# Fitting a minibinder to a methyltransferase surface

A tryptophan sits in a loop of the target, a type 12 methyltransferase from Actinomycetes, just beyond a helical stretch rich in leucine, alanine and methionine. Together they form a largely nonpolar site bordered by arginines, and a 93-residue minibinder is modelled against it. All structures and outcomes described here are computed predictions, and none comes from an experiment.

Target sequence: MLAEAMVHVGRRLVRNYPPLGREYFARRVWNGFRYDTSSLGGPEIRDNEQRVVDLITQYGQDAGRTLEFGCGPGVYLEAVATHTPVPEIVGVDVSAKTLEVARRRVNDDSRLRLVNGDFWADLELGKADVVICANAIHHLGRVRDVIERLMSFVRPGGVLIGNVWTMDHYHEYQRNVHGEMRHLGRSALFLANAMLLRASDGRVHWGSYRSQILYAKEVDEVLRGVGHEVLYRSNTRYLSGFAVRR

Starting binder: HRHDDDDDERIEEILVAIFEFLLPIFSAASSSSSDREEFLEFIDEFLDDIRDLFKRAGISREALKKLFREFLSVVRSHNDPDLEDLVRRFINR

In silico complex, binder last:
């Protein structure tokens, strides 16, 4: 109840300000311990991970190049390397420390290139036959804007594979992963950030992704508006998953 | 840009009010020894986040120390030596 109220109020306070998630994401990754790669979820989280792996396997067989944004410690890069014959795999993340984990996870596969960079920067990556962005979209910016930019990296006839956390059961998930105390504290920090942003007219803040999390119904609306064929759609308890052909 | 001491003072006032409002709530949620450790870790993270925020915003170390002294005043009413020591550590940095 209290955490729900704080997040609700905070989201309303900042709704008219530019998306701030990218700065928050970069700072939390820099702090290291808060960007935890543990597969802490129960069966629901493992099921969602498997759904992404299945899509990679299904759509990656003929790819000349696969690109993942927000690759983190390389769970899906490993799936690409293991389940597809693609000759070039590119992983992008803002954290050099996390990319070292990714390199080790994929056993220094010679097909793998890791790029330390900001999603919104010009990294001269080129296009790919399969583009992946999973568990990262709401951290990068507004979901619609992130998906539009992701599609710009997809070659004609290629596929975007992704998922995004949804608001529908957000508080339940946060309590399950972090515990009641941490969830309350993280909700309080979000409210504080929202109040500082409002009081300073956008000058003082440390970012926030919570205003960028959509309800599953809203993700459906975004995907209907992309102007490309939706090959796969799922709405699970915590995540919306999709594959979109360019 | 010069946003004078008035802006910094307003930010300070907001943060003190938030801290004063939230501290009893977190304290009440901290009923077991593991909850207690998580509470202190949360407060440590909160103070560290504020320090990083002020550094990024170009707000002076003196303003930050003033804020943490105000936090210390709030904490003293809670008779909590571990929490008091924690806040003092950030003042002395």
């Amino acid at each position: 109840m209290l955490a729900e109220a704080m997040v609700h109020v905070g989201r309303r306070l900042v709704r008219n300000y530019p998306p701030l998630g990218r700065e928050y994401f970069a700072r939390r990754v820099w702090n290291g311990f808060r960007y935890d790669t543990s597969s802490l979820g129960g069966p629901e989280i493992r099921d969602n991970e498997q759904r992404v792996v299945d899509l990679i396997t299904q759509y990656g067989q003929d790819a000349g190049r696969t690109l993942e944004f927000g690759c983190g410690p390389g769970v899906y890069l490993e799936a690409v390397a293991t389940h597809t014959p693609v000759p070039e795999i590119v992983g992008v993340d803002v954290s050099a420390k996390t990319l070292e984990v990714a390199r080790r996870r994929v056993n220094d596969d010679s097909r793998l290139r890791l790029v330390n960079g900001d999603f919104w920067a010009d990294l001269e990556l080129g296009k790919a036959d399969v583009v992946i962005c999973a568990n990262a979209i709401h951290h990068l910016g507004r979901v619609r804007d992130v998906i539009e930019r992701l599609m710009s990296f997809v070659r004609p006839g290629g596929v975007l594979i992704g998922n995004v956390w949804t608001m529908d059961h957000y508080h339940e998930y946060q309590r399950n992963v972090h515990g009641e105390m941490r969830h309350l504290g993280r909700s309080a920090l979000f409210l504080a950030n929202a109040m500082l942003l409002r009081a300073s007219d956008g000058r003082v803040h440390w970012g926030s992704y919570r205003s960028q999390i959509l309800y599953a119904k809203e993700v459906d609306e975004v995907l209907r508006g992309v102007g490309h064929e939706v090959l796969y759609r799922s709405n699970t308890r915590y995540l919306s998953g999709f594959a979109v052909r360019r | 840009h010069r946003h004078d001491d008035d802006d910094d003072e307003r930010i300070e006032e907001i943060l003190v009010a938030i801290f004063e409002f939230l501290l009893p709530i977190f304290s009440a949620a901290s009923s077991s020894s593991s909850d207690r450790e998580e509470f202190l870790e949360f407060i440590d993270e909160f103070l560290d986040d504020i320090r990083d925020l002020f550094k990024r915003a170009g707000i002076s170390r003196e303003a930050l120390k003033k804020l943490f002294r105000e936090f210390l005043s709030v904490v003293r009413s809670h008779n909590d030596p571990d929490l008091e020591d924690l806040v003092r550590r950030f003042i002395n940095r």

At the start, binder helix 1 lays Ile11, Ile14 and Leu15 against target Leu196. Binder helix 2 brings Phe42 and Phe46 to target Leu189, and Leu53 to the loop bearing the tryptophan, Trp206. Each variant is made from, and compared with, the best design so far, called the parent. All edits are to the binder.

## Helix 2 and the surface around target Gly185

The first variant, F42Q, ranks worse than the parent. Binder Phe42 covers target Gly185 and Leu189, and with glutamine in its place the binder cannot be positioned reliably. Glycine has no side chain, so it leaves a shallow hollow in a helix surface. A flat, nonpolar ring probably fills that hollow better than a polar amide does.

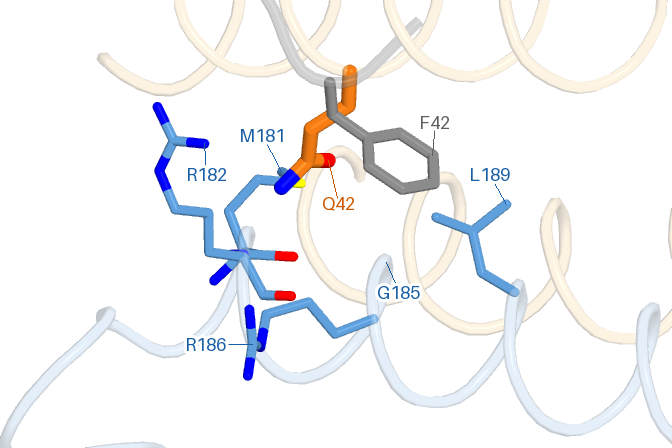
F42Q is overlaid on the parent's pose near target Gly185 and Leu189, with the old side chain gray, the new one orange and target residues blue. In every panel, a dashed line is a polar contact in that particular model; the description keeps to bonds found in a majority of the models.

With E38N, F42Y and L53I together, predicted binding is weaker. In the parent, Glu38 has no lasting contact, Phe42 covers the hollow, and Leu53 rests against target Val204, His205 and Trp206. The variant's placement is uncertain. Tyrosine's added hydroxyl or isoleucine's branch near the backbone could disturb the fit, but their effects cannot be separated from each other or from the lost charge.

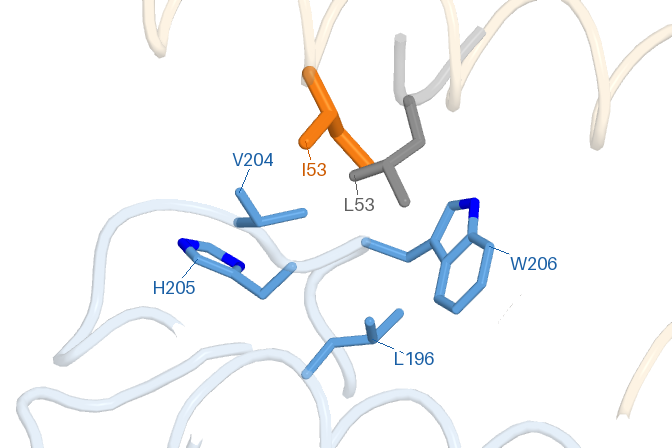
L53I is shown beside target Leu196, Val204, His205 and Trp206.

The charge reversal E45K is disfavored by the calculation. Binder Glu45 lies against target Arg34, and the lysine variant yields no dependable model of the complex. Repulsion between the new positive charge and the arginine is a plausible cause.

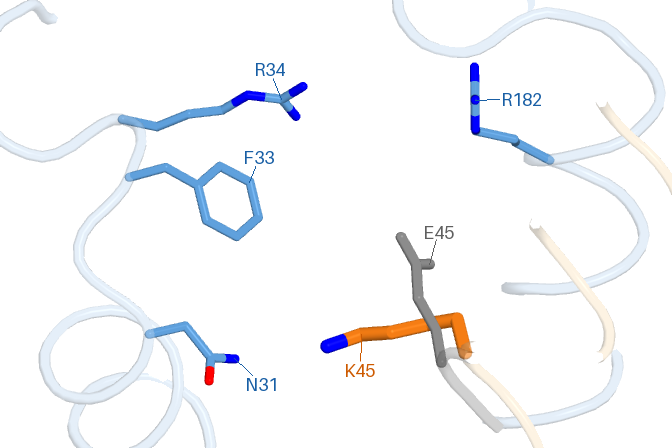
E45K appears with target Asn31, Phe33, Arg34 and Arg182.

E38K, a charge reversal two turns earlier in the helix, comes out behind in the prediction. Binder Glu38 has no regular partner in this parent and the variant's position is unresolved, so contacts do not explain the result. Longer-range repulsion from the target's arginines may contribute.

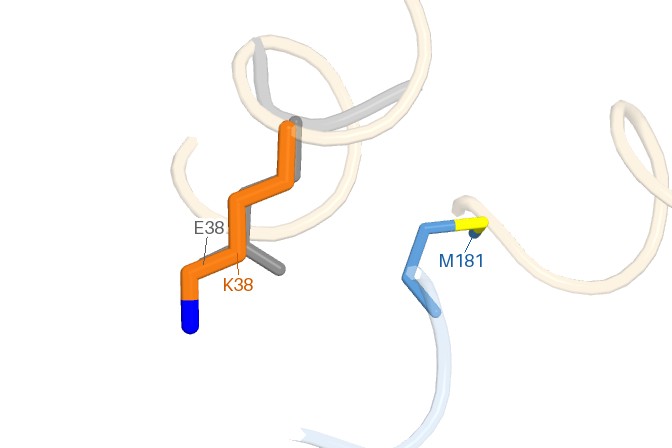
E38K is overlaid on the parent's pose near target Met181.

Combining D8N, F42L and R56I leaves the ranking about the same. On helix 1, Asn8 gives up a faint contact with target Arg203. Binder Leu42 still covers target Gly185 but meets Met181 in place of Leu189. Binder Arg56 forms a salt bridge with target Glu23 and a hydrogen bond to the His205 backbone, while sitting near the like-charged Arg27; Ile56 only grazes Arg27. Target Trp206 also trades binder Leu53 for Asp49. Leucine seems tolerable at position 42, though gains and losses may cancel. The starting design remains the parent.

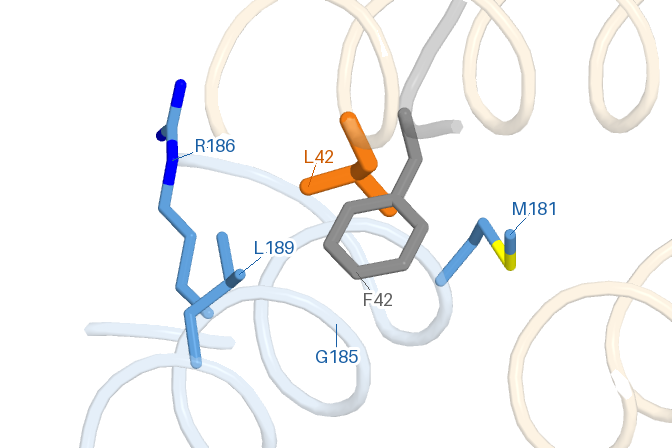
F42L is shown among target Met181, Gly185, Arg186 and Leu189.

## Helix 1 and target Arg203

D7E ranks better than the parent. Binder Asp7, near the beginning of helix 1, only brushes target Arg203. Glu7 forms a salt bridge with it and lies against target Ser200, while binder Ile50 gains contact with target Trp206. Since the charge is unchanged, the likely advantage is reach: an extra methylene carries the carboxylate to the arginine. This variant becomes the parent.

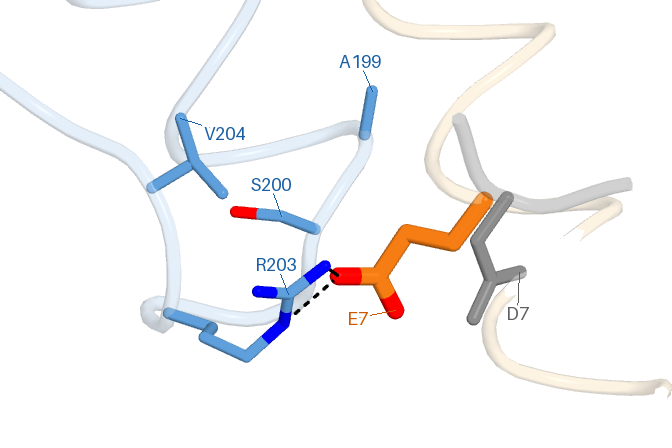
D7E is shown with target Ala199, Ser200, Arg203 and Val204.

For E7D, F42M and D52S, predicted binding is far weaker. The edits shorten the acid that reaches target Arg203, replace the ring over Gly185 with a flexible chain, and remove binder Asp52, which pairs with target Arg27 in this parent. No reliable bound arrangement emerges. Undoing D7E probably accounts for part of the loss, and the shares of the other edits are unknown.

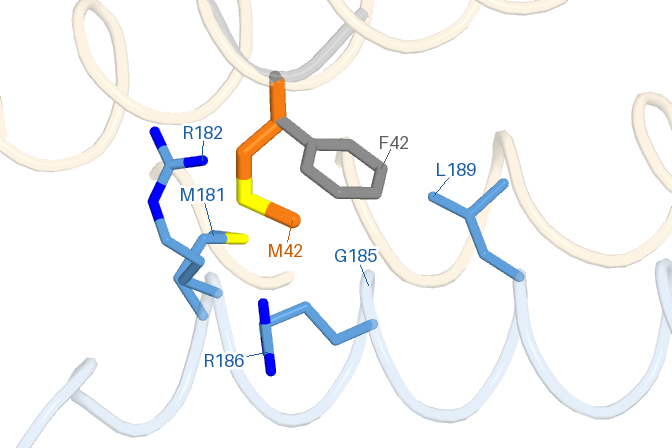
F42M is overlaid on the parent's pose beside target Arg182, Gly185 and Leu189.

E7A on its own ranks worse. Alanine cannot reproduce the salt bridge from binder Glu7 to target Arg203 and offers less surface to Ser200, and the binder's placement becomes doubtful. Taken with the aspartate comparison, this suggests that position 7 needs both length and negative charge. Glu7 stays.

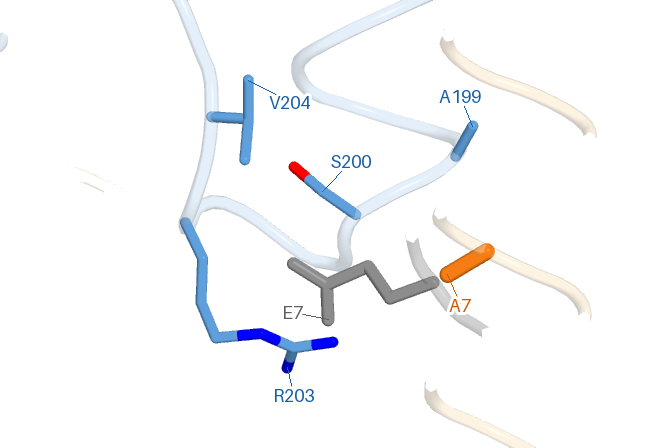
E7A appears near target Ser200 and Arg203.

## Target Trp206 and the ends of the helical face

The variant carrying I18T, D49L and I50V comes out far ahead in the prediction. Binder Asp49 forms a salt bridge with target Arg28 and a backbone hydrogen bond with Trp206. Leu49 keeps that hydrogen bond and exchanges the charge pair for close packing against both residues. The smaller Val50 only skims Trp206, and Thr18 retains the contact that Ile18 makes with target Ala192. Along helix 1, Ile14 gains target Ala192 and Phe21 gains Met6 and Ala188, while Leu22 loses Ala188.

A nonpolar neighbor for the tryptophan ring is an appealing explanation, but no variant tests D49L alone. All three edits pass into the new parent.

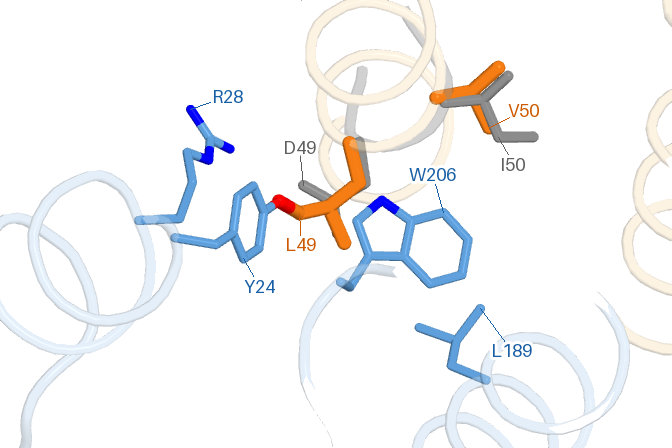
D49L and I50V are shown with target Tyr24, Arg28, Leu189 and Trp206.

Adding E13K, A29Y and A57H makes predicted binding stronger. On helix 1, Ala29 meets only target Met181, whereas Tyr29 spreads across Glu180, Met181 and Leu184. Binder Ile25 and Phe39 also reach Met181 as Phe26 leaves it. On helix 2, Ala57 scarcely reaches the target loop, but His57 rests on Val204 and forms a hydrogen bond to the Arg203 backbone. Position 13 has no persistent contact before or after. The larger side chains plausibly extend the interface at both ends, although neither can be credited separately. The three edits are carried forward.

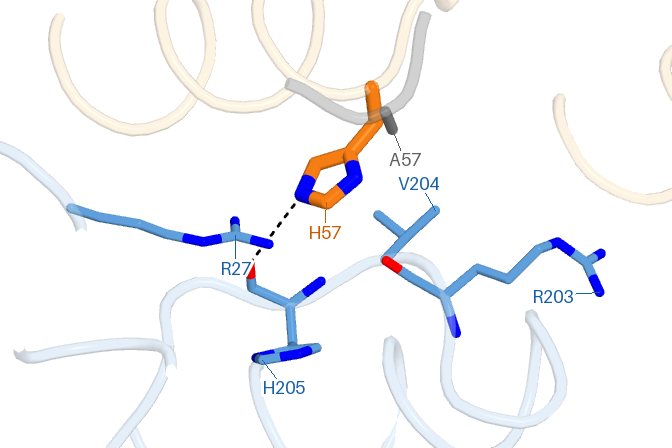
A57H is shown beside target Arg27, Arg203, Val204 and His205.

## Helix 2 between target Arg182 and the loop

Together, E7L, E38M and L53K rank far worse. In this parent, Glu38 lies against target Met181 and forms a salt bridge with Arg182, so the edits remove the acids facing both Arg182 and Arg203. They also put a charge where binder Leu53 nestles against target Val204, His205 and Trp206. Any of these could be costly, and the modelled complex is too uncertain to show new contacts.

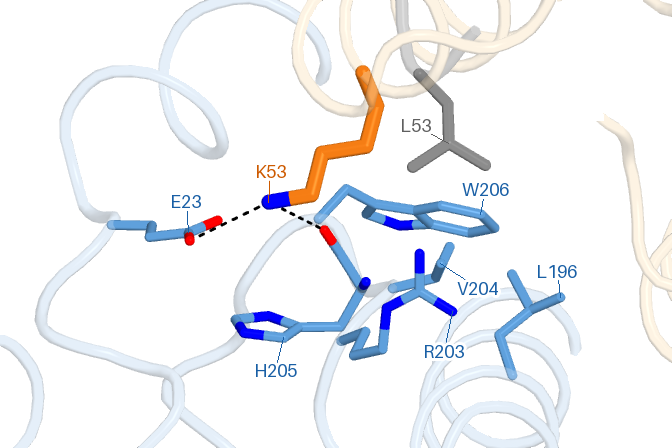
L53K appears with target Leu196, Val204, His205 and Trp206.

E41D comes out about level with the parent. Binder Glu41 makes only glancing contact with target Arg182, while Asp41 forms a salt bridge with it. That arginine already pairs with binder Glu38 and Glu45, which may explain why another acid adds little. The edit is not kept.

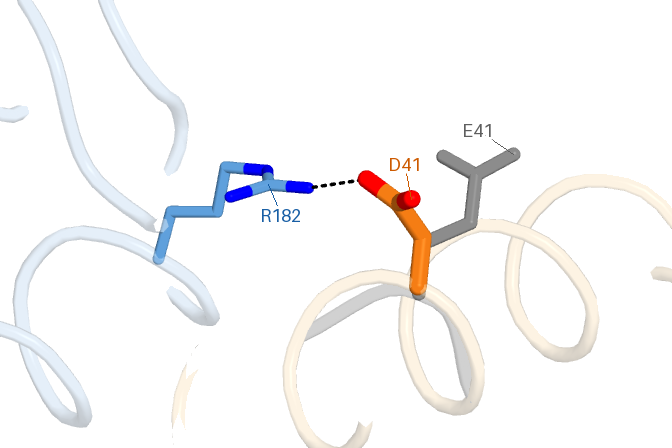
E41D is shown next to target Arg182.

The combination of F42Q, R56W and H57T is strongly disfavored by the calculation. The parent's Phe42 now touches target Arg182, Gly185, Arg186 and Leu189, its Arg56 lies against target Arg27, and its His57 holds the loop at Arg203 and Val204. The variant has no well-defined position on the target. F42Q is a likely contributor, given its earlier result alone, but a bulky tryptophan or the loss of histidine's hydrogen bond may add to the cost.

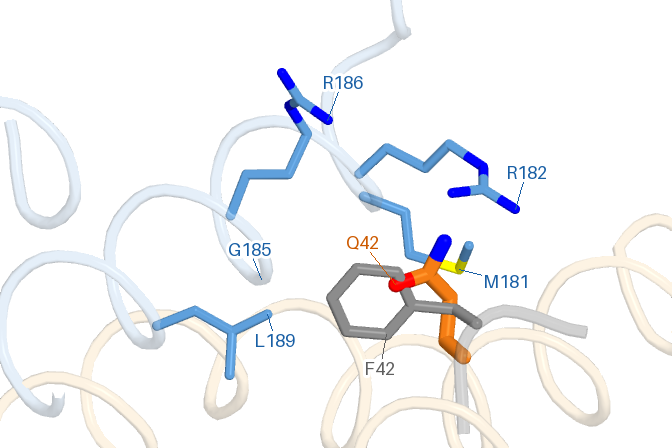
F42Q is overlaid on the parent's pose among target Arg182, Gly185, Arg186 and Leu189.

With E41P, F42M and F46M, the design falls far behind in the prediction. Binder Met42 keeps only target Gly185 from the patch that phenylalanine covers, while Met46, like Phe46, meets target Leu189. Pro41 loses the faint contact with target Arg182, and binder Glu38 parts from Met181. Thinner coverage of the hollow may matter, as may proline, which lacks the backbone amide hydrogen used in helical bonding.

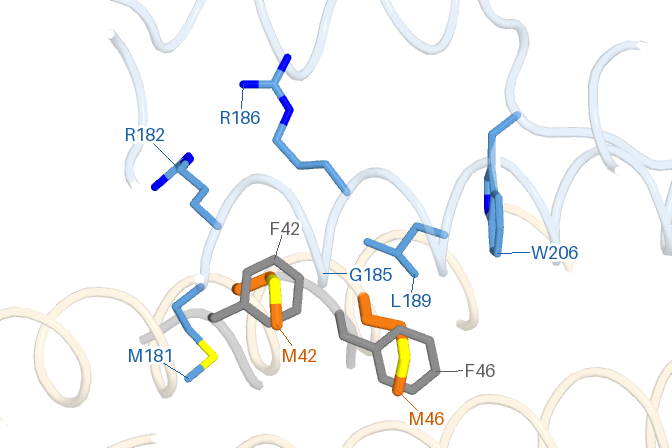
F42M and F46M are shown with target Gly185, Leu189 and Trp206.

For the variant with E38K, F39L and L53E, predicted binding is far weaker. It reverses the charge paired with target Arg182, shrinks the side chain that binder position 39 presents to Met181, and replaces the leucine beside target Val204 and Trp206 with an acid. No trustworthy placement results. Repulsion and lost nonpolar packing are both reasonable explanations, and the parent is retained.

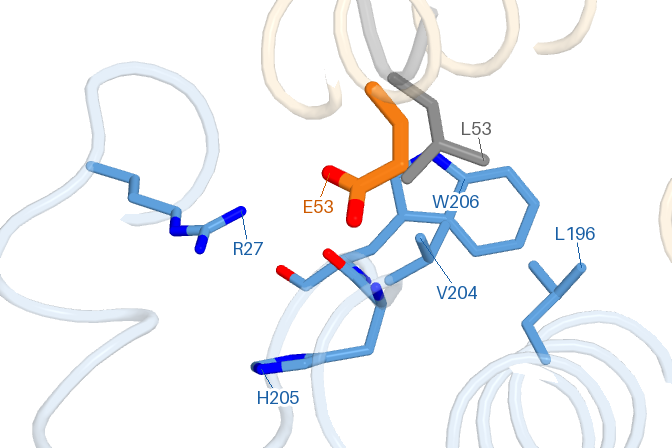
L53E is overlaid on the parent's pose near target Val204, His205 and Trp206.

## The whole interface

The best design overall carries D7E, E13K, I18T, A29Y, D49L, I50V and A57H. It ranks far better than the starting binder, and its interface is predicted with confidence.

Final binder: HRHDDDEDERIEKILVATFEFLLPIFSAYSSSSSDREEFLEFIDEFLDLVRDLFKRHGISREALKKLFREFLSVVRSHNDPDLEDLVRRFINR

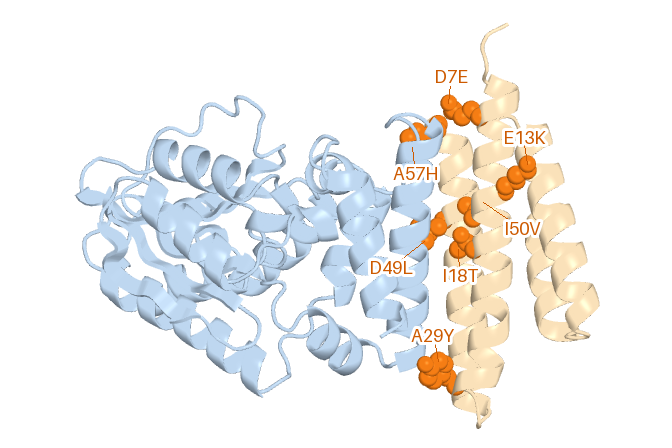
The final complex has the target in pale blue and the binder in pale orange, with side chains that differ from the start as orange spheres.

The predictions favor a nonpolar center. Binder Ile11, Ile14 and Leu15 gather around target Leu196, Phe42 covers the Gly185 hollow, Phe46 meets Leu189, and Leu49 and Leu53 flank Trp206. At the ends, the favored design places Tyr29 over target Met181 and His57 at the Arg203 backbone, although these residues, like Leu49, are supported only in combination with other edits.

Around that center, the predictions favor acids facing the target's arginines. The clearest case is binder Glu7, long enough to reach target Arg203, while Glu38 and Glu45 face Arg182 and Asp52 faces Arg28. Single edits argue against a short side chain at binder position 7, lysine at 38 or 45, and glutamine at 42. Combined edits suggest, less firmly, avoiding methionine at 42, either charge at 53, and proline within helix 2.